Scientist: This nanobody covers a mostly helical surface on a DUF7674 family protein from Paenibacillus.

Target: MPEIIKLLSENRNNKLLESIFDYFEEVSNCKDDHLINSIFSVAVLEILGNDEKILRAAQEYMGPKTMQLQLEADRGLGRIR

Starting binder: EVQLVESGGGLVQPGGSLRLSCAASGVTFGIYAWGWFRQAPGKGREFVATHENRRYEERTNYADSVKGRFTISRDNAGNSVYLQMNSLRAEDTAVYYCLFWLRRPGGPGGYDNYWGQGTQVTVSS

A model of the two together, with the target as the first chain:
Amino acid sequence: MPEIIKLLSENRNNKLLESIFDYFEEVSNCKDDHLINSIFSVAVLEILGNDEKILRAAQEYMGPKTMQLQLEADRGLGRIR
Amino acid sequence: EVQLVESGGGLVQPGGSLRLSCAASGVTFGIYAWGWFRQAPGKGREFVATHENRRYEERTNYADSVKGRFTISRDNAGNSVYLQMNSLRAEDTAVYYCLFWLRRPGGPGGYDNYWGQGTQVTVSS
């Protein structure tokens, strides 16, 4: 995650980030609830939500399911944006 | 330049219906997906519905709180999406946002997405 956060902080179009978030969308569409709720949500979505500037940059790359899950993670943590 | 125009919000009594519309302009390639999200006062933004235009299959998803009451649809010929909201309840009061996704041209990659400004829906006696 540190490299992804660094790339997002640079606030410019990035082909590596496009590929990463395309992969995140594949993971988001996985039907394994444990993977989504325990691993992907904690390891990726909550970390992306720690800084509003980073989250706004990340949302520009998010597909539909990743966007849904990100907002669910924010609400689960009591984050109001 | 890409623009979104939202309409259809307003004040309605419980049990009533509203139809929200969102039209995109300035789009040079096909829209991959549409979404509706909402934000009630003092709460975080909440997922409502998505319509995904997959290669061989359309897919819709709804939040549990709106299933059976809300229907997302799109204009096959145009760049518009709709949210039909039936059996409205006080808890549906929120600012409703539309957004859409484009696949970047030239193969697999990330998504460009665009948000509307929001339209107020108020459900009150």

What does that surface offer, numbering each chain sequentially?

Colleague: The target's acidic Glu18 and Asp22 face CDR3, its Asn29 faces CDR2, and its Pro64, Met67 and Leu71 offer nonpolar packing. Every structure and outcome here is a prediction, with no binding measurements behind it.

Scientist: With the starting binder as our reference, is a mutant with Arg59 to Leu, Gly109 to Asp and Gly110 to Ser stronger or weaker?

Colleague: Neither; it is predicted to bind equivalently. Leu59 gives up a hydrogen bond to target Asn29, Asp109 brings like charge near target Asp22, and binder Arg103 loses its salt bridge there. The contacts don't explain why this is tolerated.

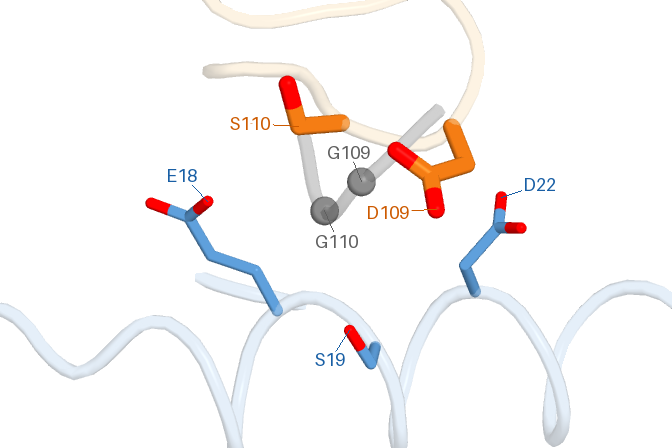
Gly109 to Asp and Gly110 to Ser near target Glu18 and Asp22, with old side chains gray, new ones orange and target residues blue. Throughout, dashed lines are the polar contacts of just the one model drawn; the text counts only contacts that most of the models share.

Scientist: Verdict on Arg59 to Pro, Tyr111 to Pro and Asn113 to Ala?

Colleague: Predicted detrimental, with no reliable pose. In the reference, Tyr111 lies against target Glu25, Met62 and Gly63, while Asn113 hydrogen-bonds to the backbone of target Gln59 and Met62. Losing that ring and amide may undo CDR3's grip.

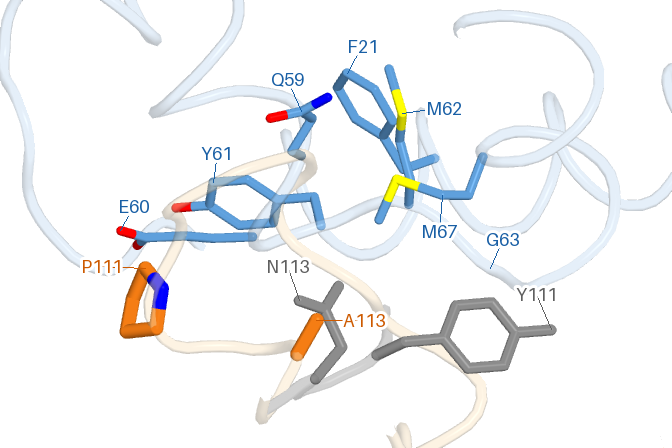
Tyr111 to Pro and Asn113 to Ala, overlaid on the reference pose near target Gln59, Met62 and Gly63.

Scientist: Would ordering Arg54 to Tyr, Arg55 to Asp and Gly110 to Arg give me a better binder?

Colleague: No, an equivalent one is expected. Positions 54 and 55 make no lasting contact either way. Arg110 forms a salt bridge with target Glu18 as binder Arg104 loses its own, apparently an even trade.

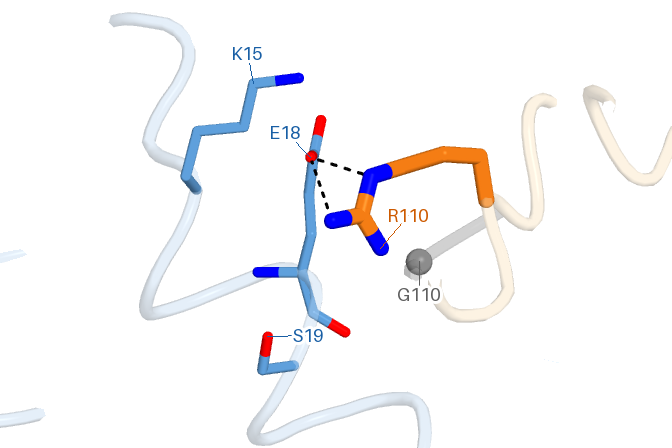
Gly110 to Arg near target Lys15, Glu18 and Ser19.

Scientist: Stronger or weaker with Trp101 to Tyr, Arg103 to Asn and Asn113 to Lys?

Colleague: Predicted weaker, and the pose is uncertain. Trp101 normally covers target Gly63, Pro64 and Met67 and hydrogen-bonds to the Met62 backbone, which tyrosine may not reproduce. Arg103's charge and Asn113's amide go too, so the blame can't be divided.

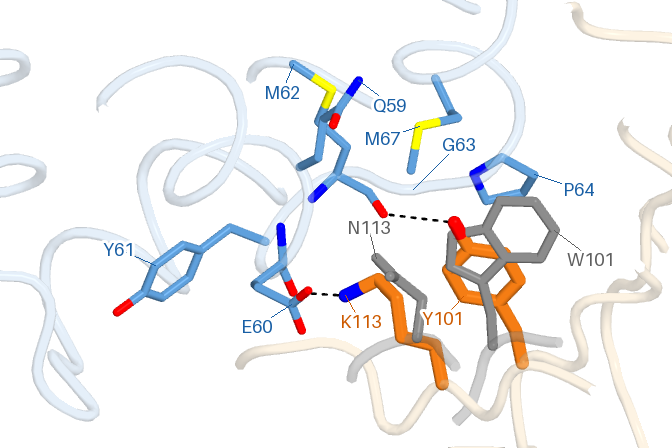
Trp101 to Tyr and Asn113 to Lys near target Gln59, Met62, Pro64 and Met67.

Scientist: Your verdict on Ala33 to Tyr, Arg104 to Asn and Gly110 to Arg?

Colleague: Computed to be detrimental, without a trustworthy pose. Asn104 cannot keep the salt bridge to target Glu18, and tyrosine may be too bulky where Ala33 just grazes target Pro64.

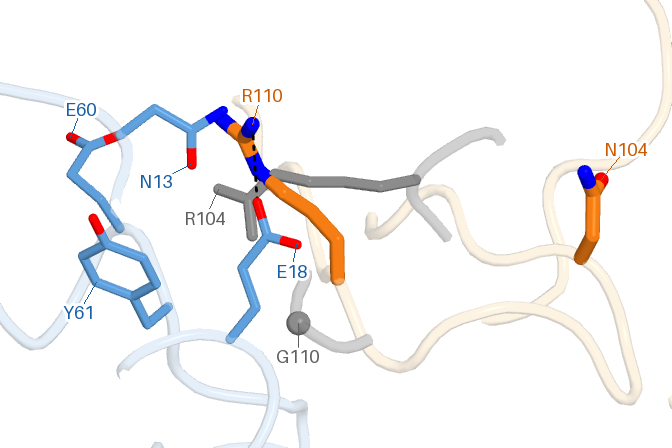
Arg104 to Asn and Gly110 to Arg near target Glu18 and Tyr61.

Scientist: Would Glu52 to Tyr, Tyr56 to Asp and Gly110 to Tyr give me a better binder?

Colleague: Yes, a far better one by prediction, and our new reference. Glu52 sat near the like-charged target Glu25; Tyr52 instead hydrogen-bonds to target Asn29 and rests against it and Pro64. Tyr110 adds packing on target Glu18 and Tyr61, and binder Arg54 and Arg55 now pair with target Glu26. Asp56 makes no steady contact, so relieved repulsion and the added rings probably explain the gain.

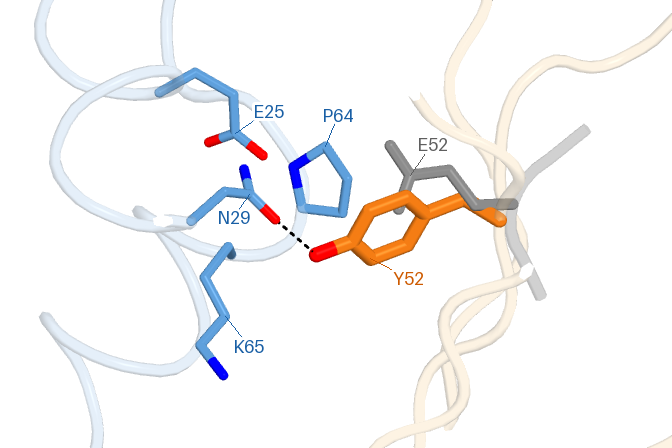
Glu52 to Tyr among target Glu25, Asn29, Pro64 and Lys65.

Scientist: Is Tyr52 to Glu, with Gly109 to Phe and Tyr110 to Trp, stronger or weaker?

Colleague: Weaker, as modelled. Glu52 brings back the like charge beside target Glu25, and Trp110 loses the packing on target Glu18 and Tyr61. Phe109 leans on target Asp22, replacing a backbone hydrogen bond, but apparently cannot compensate.

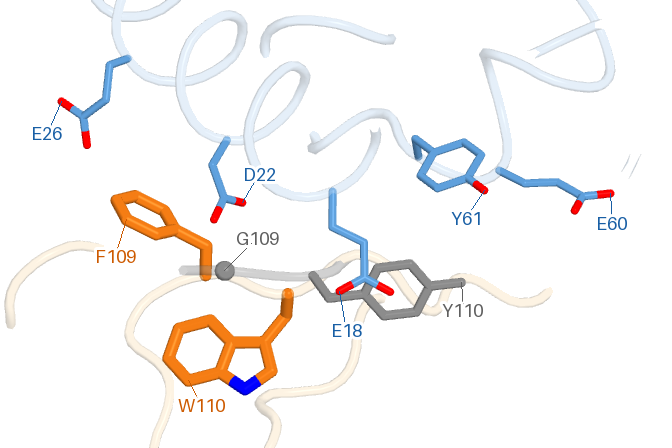
Gly109 to Phe and Tyr110 to Trp near target Glu18, Asp22 and Tyr61.

Scientist: Verdict on Tyr52 to Asp, Trp101 to Met and Asn113 to Val?

Colleague: Predicted highly detrimental, with no dependable pose. Both rings that cover target Pro64 disappear, and valine's side chain cannot hydrogen-bond to the target backbone.

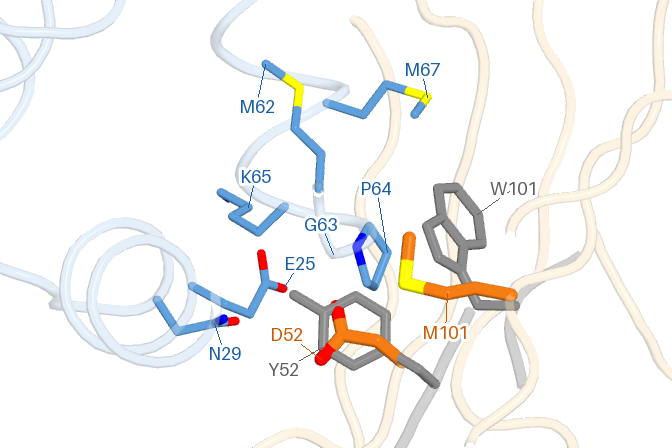
Tyr52 to Asp and Trp101 to Met, overlaid on the reference pose near target Glu25, Pro64 and Met67.

Scientist: Would ordering Tyr32 to Arg, Tyr52 to Leu and Glu57 to Tyr improve on the reference?

Colleague: No, expect a much worse binder, with no convincing placement. This removes the tyrosines lying on target Pro64, plus Glu57's salt bridge to target Lys31. Proline's flat, nonpolar face plausibly prefers aromatic partners.

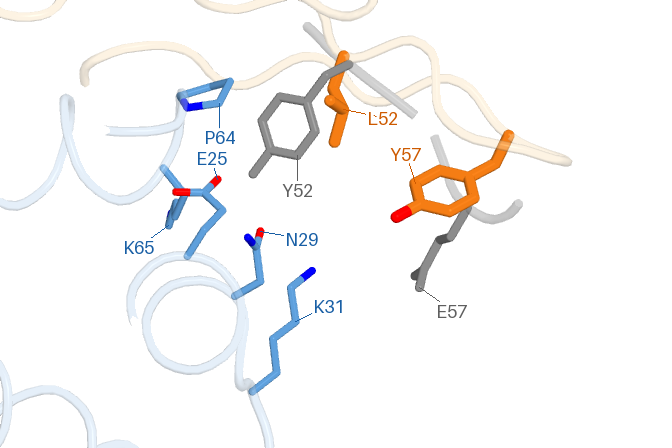
Tyr52 to Leu and Glu57 to Tyr near target Asn29, Lys31 and Pro64.

Scientist: Stronger or weaker with Tyr52 to Pro, Arg59 to Lys and Pro108 to Met?

Colleague: Predicted much weaker. Pro52 and Lys59 both lose hold of target Asn29, and binder Arg54 and Arg55 let go of target Glu26. Met108 only brushes target Ser19. Tyr52 may help position the whole CDR2 loop.

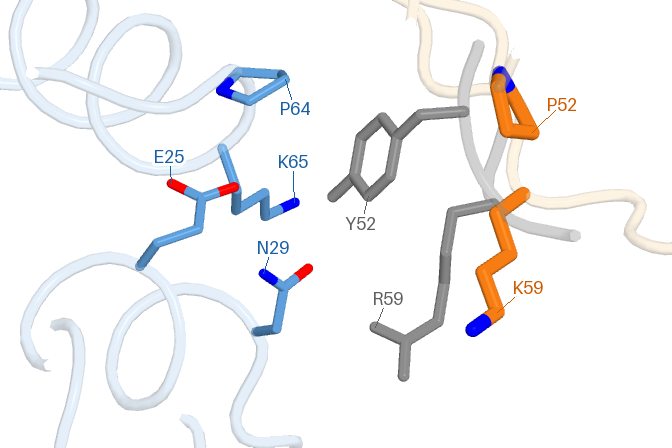
Tyr52 to Pro and Arg59 to Lys near target Asn29 and Pro64.

Scientist: What's the verdict on Leu99 to Ala, Leu102 to Val and Gly107 to Ser?

Colleague: Predicted beneficial, so this becomes the reference. Ser107 hydrogen-bonds to target Lys15, where glycine had no stable contact, and framework Arg45 settles against target Leu71. Ala99 and Val102 stay off the target, though they might help indirectly by reshaping CDR3.

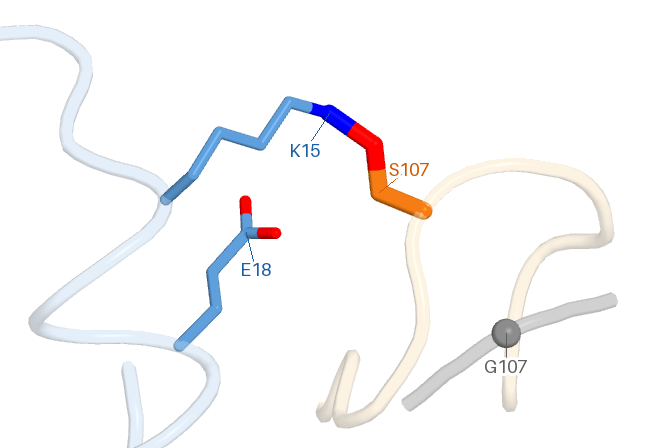
Gly107 to Ser near target Lys15 and Glu18, with the earlier binder overlaid on the new pose.

Scientist: Would Glu57 to Leu, Arg103 to Phe and Asn113 to Asp give me a better binder?

Colleague: No, a far worse one is predicted, and its pose is unreliable. The charges pairing with target Lys31 and Asp22 vanish. Asp113 also cannot donate a hydrogen bond, which may matter beside the target Gln59 backbone.

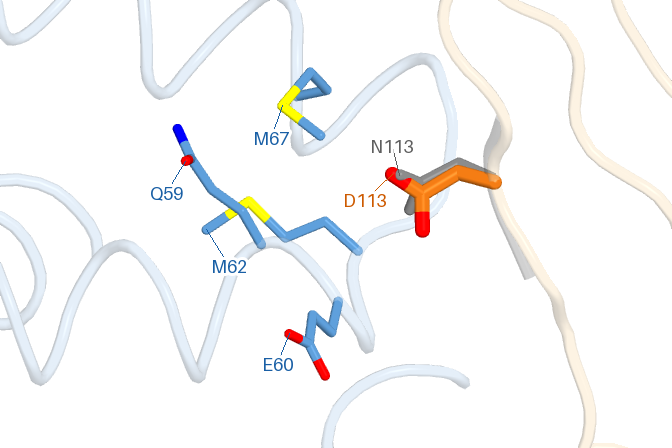
Asn113 to Asp, overlaid on the reference pose near target Gln59, Glu60 and Met62.

Scientist: Is Tyr52 to Leu, Ser107 to Gly and Tyr110 to Arg stronger or weaker?

Colleague: Much weaker in the prediction. Leu52 loses target Asn29 and scarcely reaches Pro64, while Gly107 drops the bond to target Lys15. Arg110 gains a salt bridge with target Glu18, but sits near the like-charged Lys15.

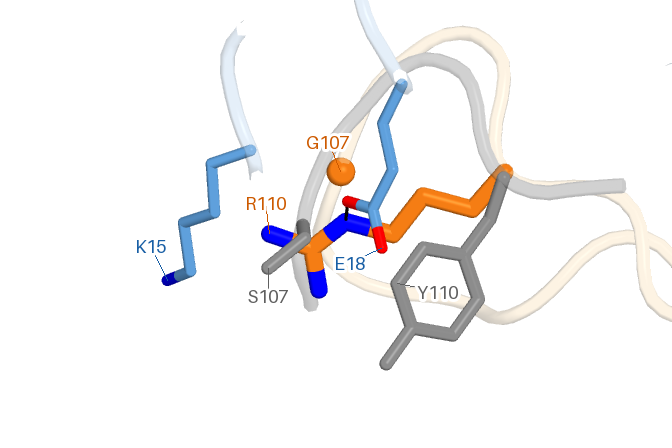
Ser107 to Gly and Tyr110 to Arg near target Lys15 and Glu18.

Scientist: Verdict on Arg103 to Ser, Ser107 to Gly and Asn113 to Phe?

Colleague: Modelled as strongly detrimental, with no credible pose. CDR3 loses the side chains that engage target Asp22, Lys15 and the Gln59 backbone, probably too much polar anchoring at once.

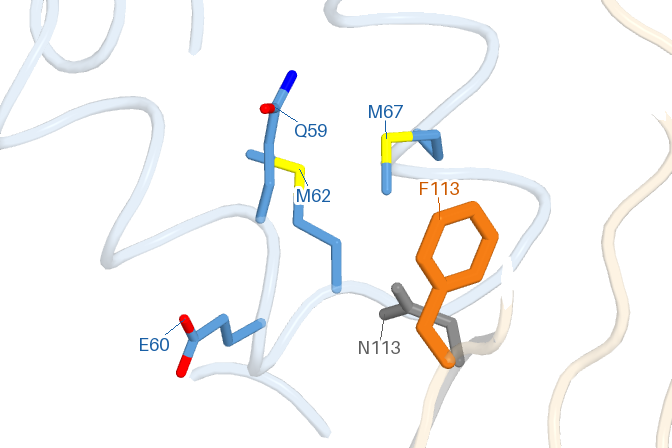
Asn113 to Phe, overlaid on the reference pose near target Gln59, Met62 and Met67.

Scientist: Would ordering Phe29 to Asp, Arg55 to Gly and Asp112 to Thr get me a better binder?

Colleague: Yes, it is predicted better and becomes the reference. None of the new residues steadily touches the target, and Gly55 even sacrifices a salt bridge to target Glu26. Binder Pro108 now rests on target Asp22, but the contacts don't really explain the gain.

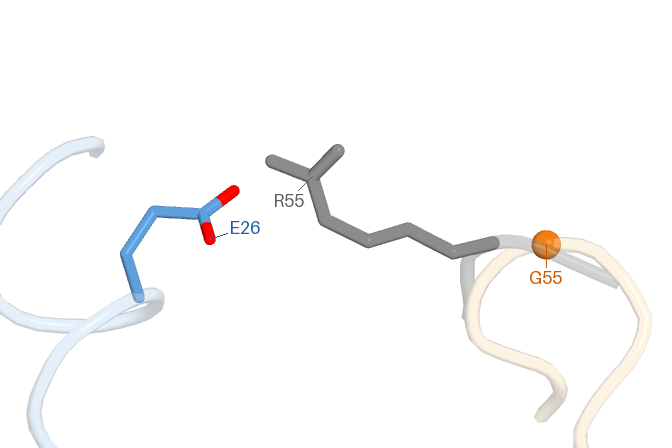
Arg55 to Gly near target Glu26.

Scientist: Stronger or weaker with Gly30 to Asp, Tyr110 to Arg and Asn113 to Ser?

Colleague: Predicted weaker. Arg110 again pairs with target Glu18, but Ser113, perhaps too short, loses the backbone bonds to target Gln59 and Met62. Binder Tyr52 also leaves target Asn29, while Asp30 stays clear of the target.

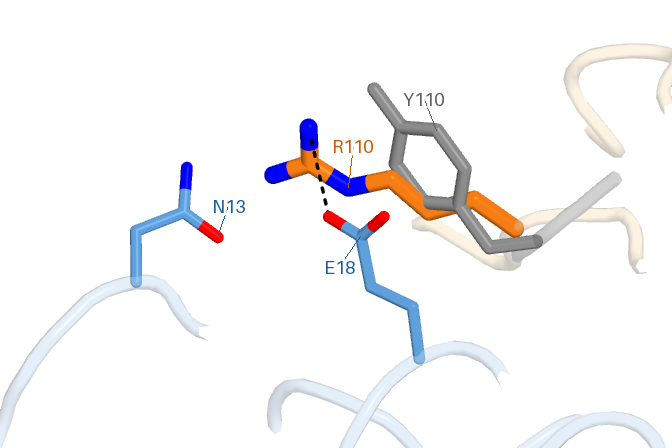
Tyr110 to Arg near target Asn13 and Glu18.

Scientist: Which design comes out best overall?

Colleague: The current reference, which is predicted to bind far better than the start, with a confidently modelled interface. It carries Asp29, Tyr52, Gly55, Asp56, Ala99, Val102, Ser107, Tyr110 and Thr112.

Final binder: EVQLVESGGGLVQPGGSLRLSCAASGVTDGIYAWGWFRQAPGKGREFVATHYNRGDEERTNYADSVKGRFTISRDNAGNSVYLQMNSLRAEDTAVYYCAFWVRRPGSPGYYTNYWGQGTQVTVSS

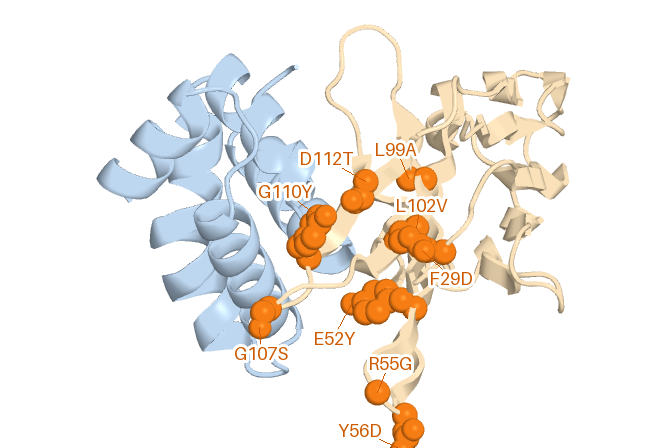
The final complex, with the target pale blue, the binder pale orange and side chains that differ from the start as orange spheres.

Scientist: So what does this target want from a binder?

Colleague: The predictions favor aromatic rings around target Pro64, from binder Tyr32, Tyr52 and Trp101, with Tyr52 also hydrogen-bonding to target Asn29. They favor a small amide, Asn113, against the target backbone at Gln59 and Met62, and tyrosines at 110 and 111 against target Glu18 and Glu25. Framework Phe37 and Trp115 cover target Met67, while binder Arg54, Glu57 and Arg103 complement target Glu26, Lys31 and Asp22.

The predictions argue against an acid at binder position 52, and against replacing Tyr52, Trp101 or Asn113. No mutant with arginine at 110 improves on its reference, so an added salt bridge is no guarantee. Since mutations always come in groups, each preference remains an inference.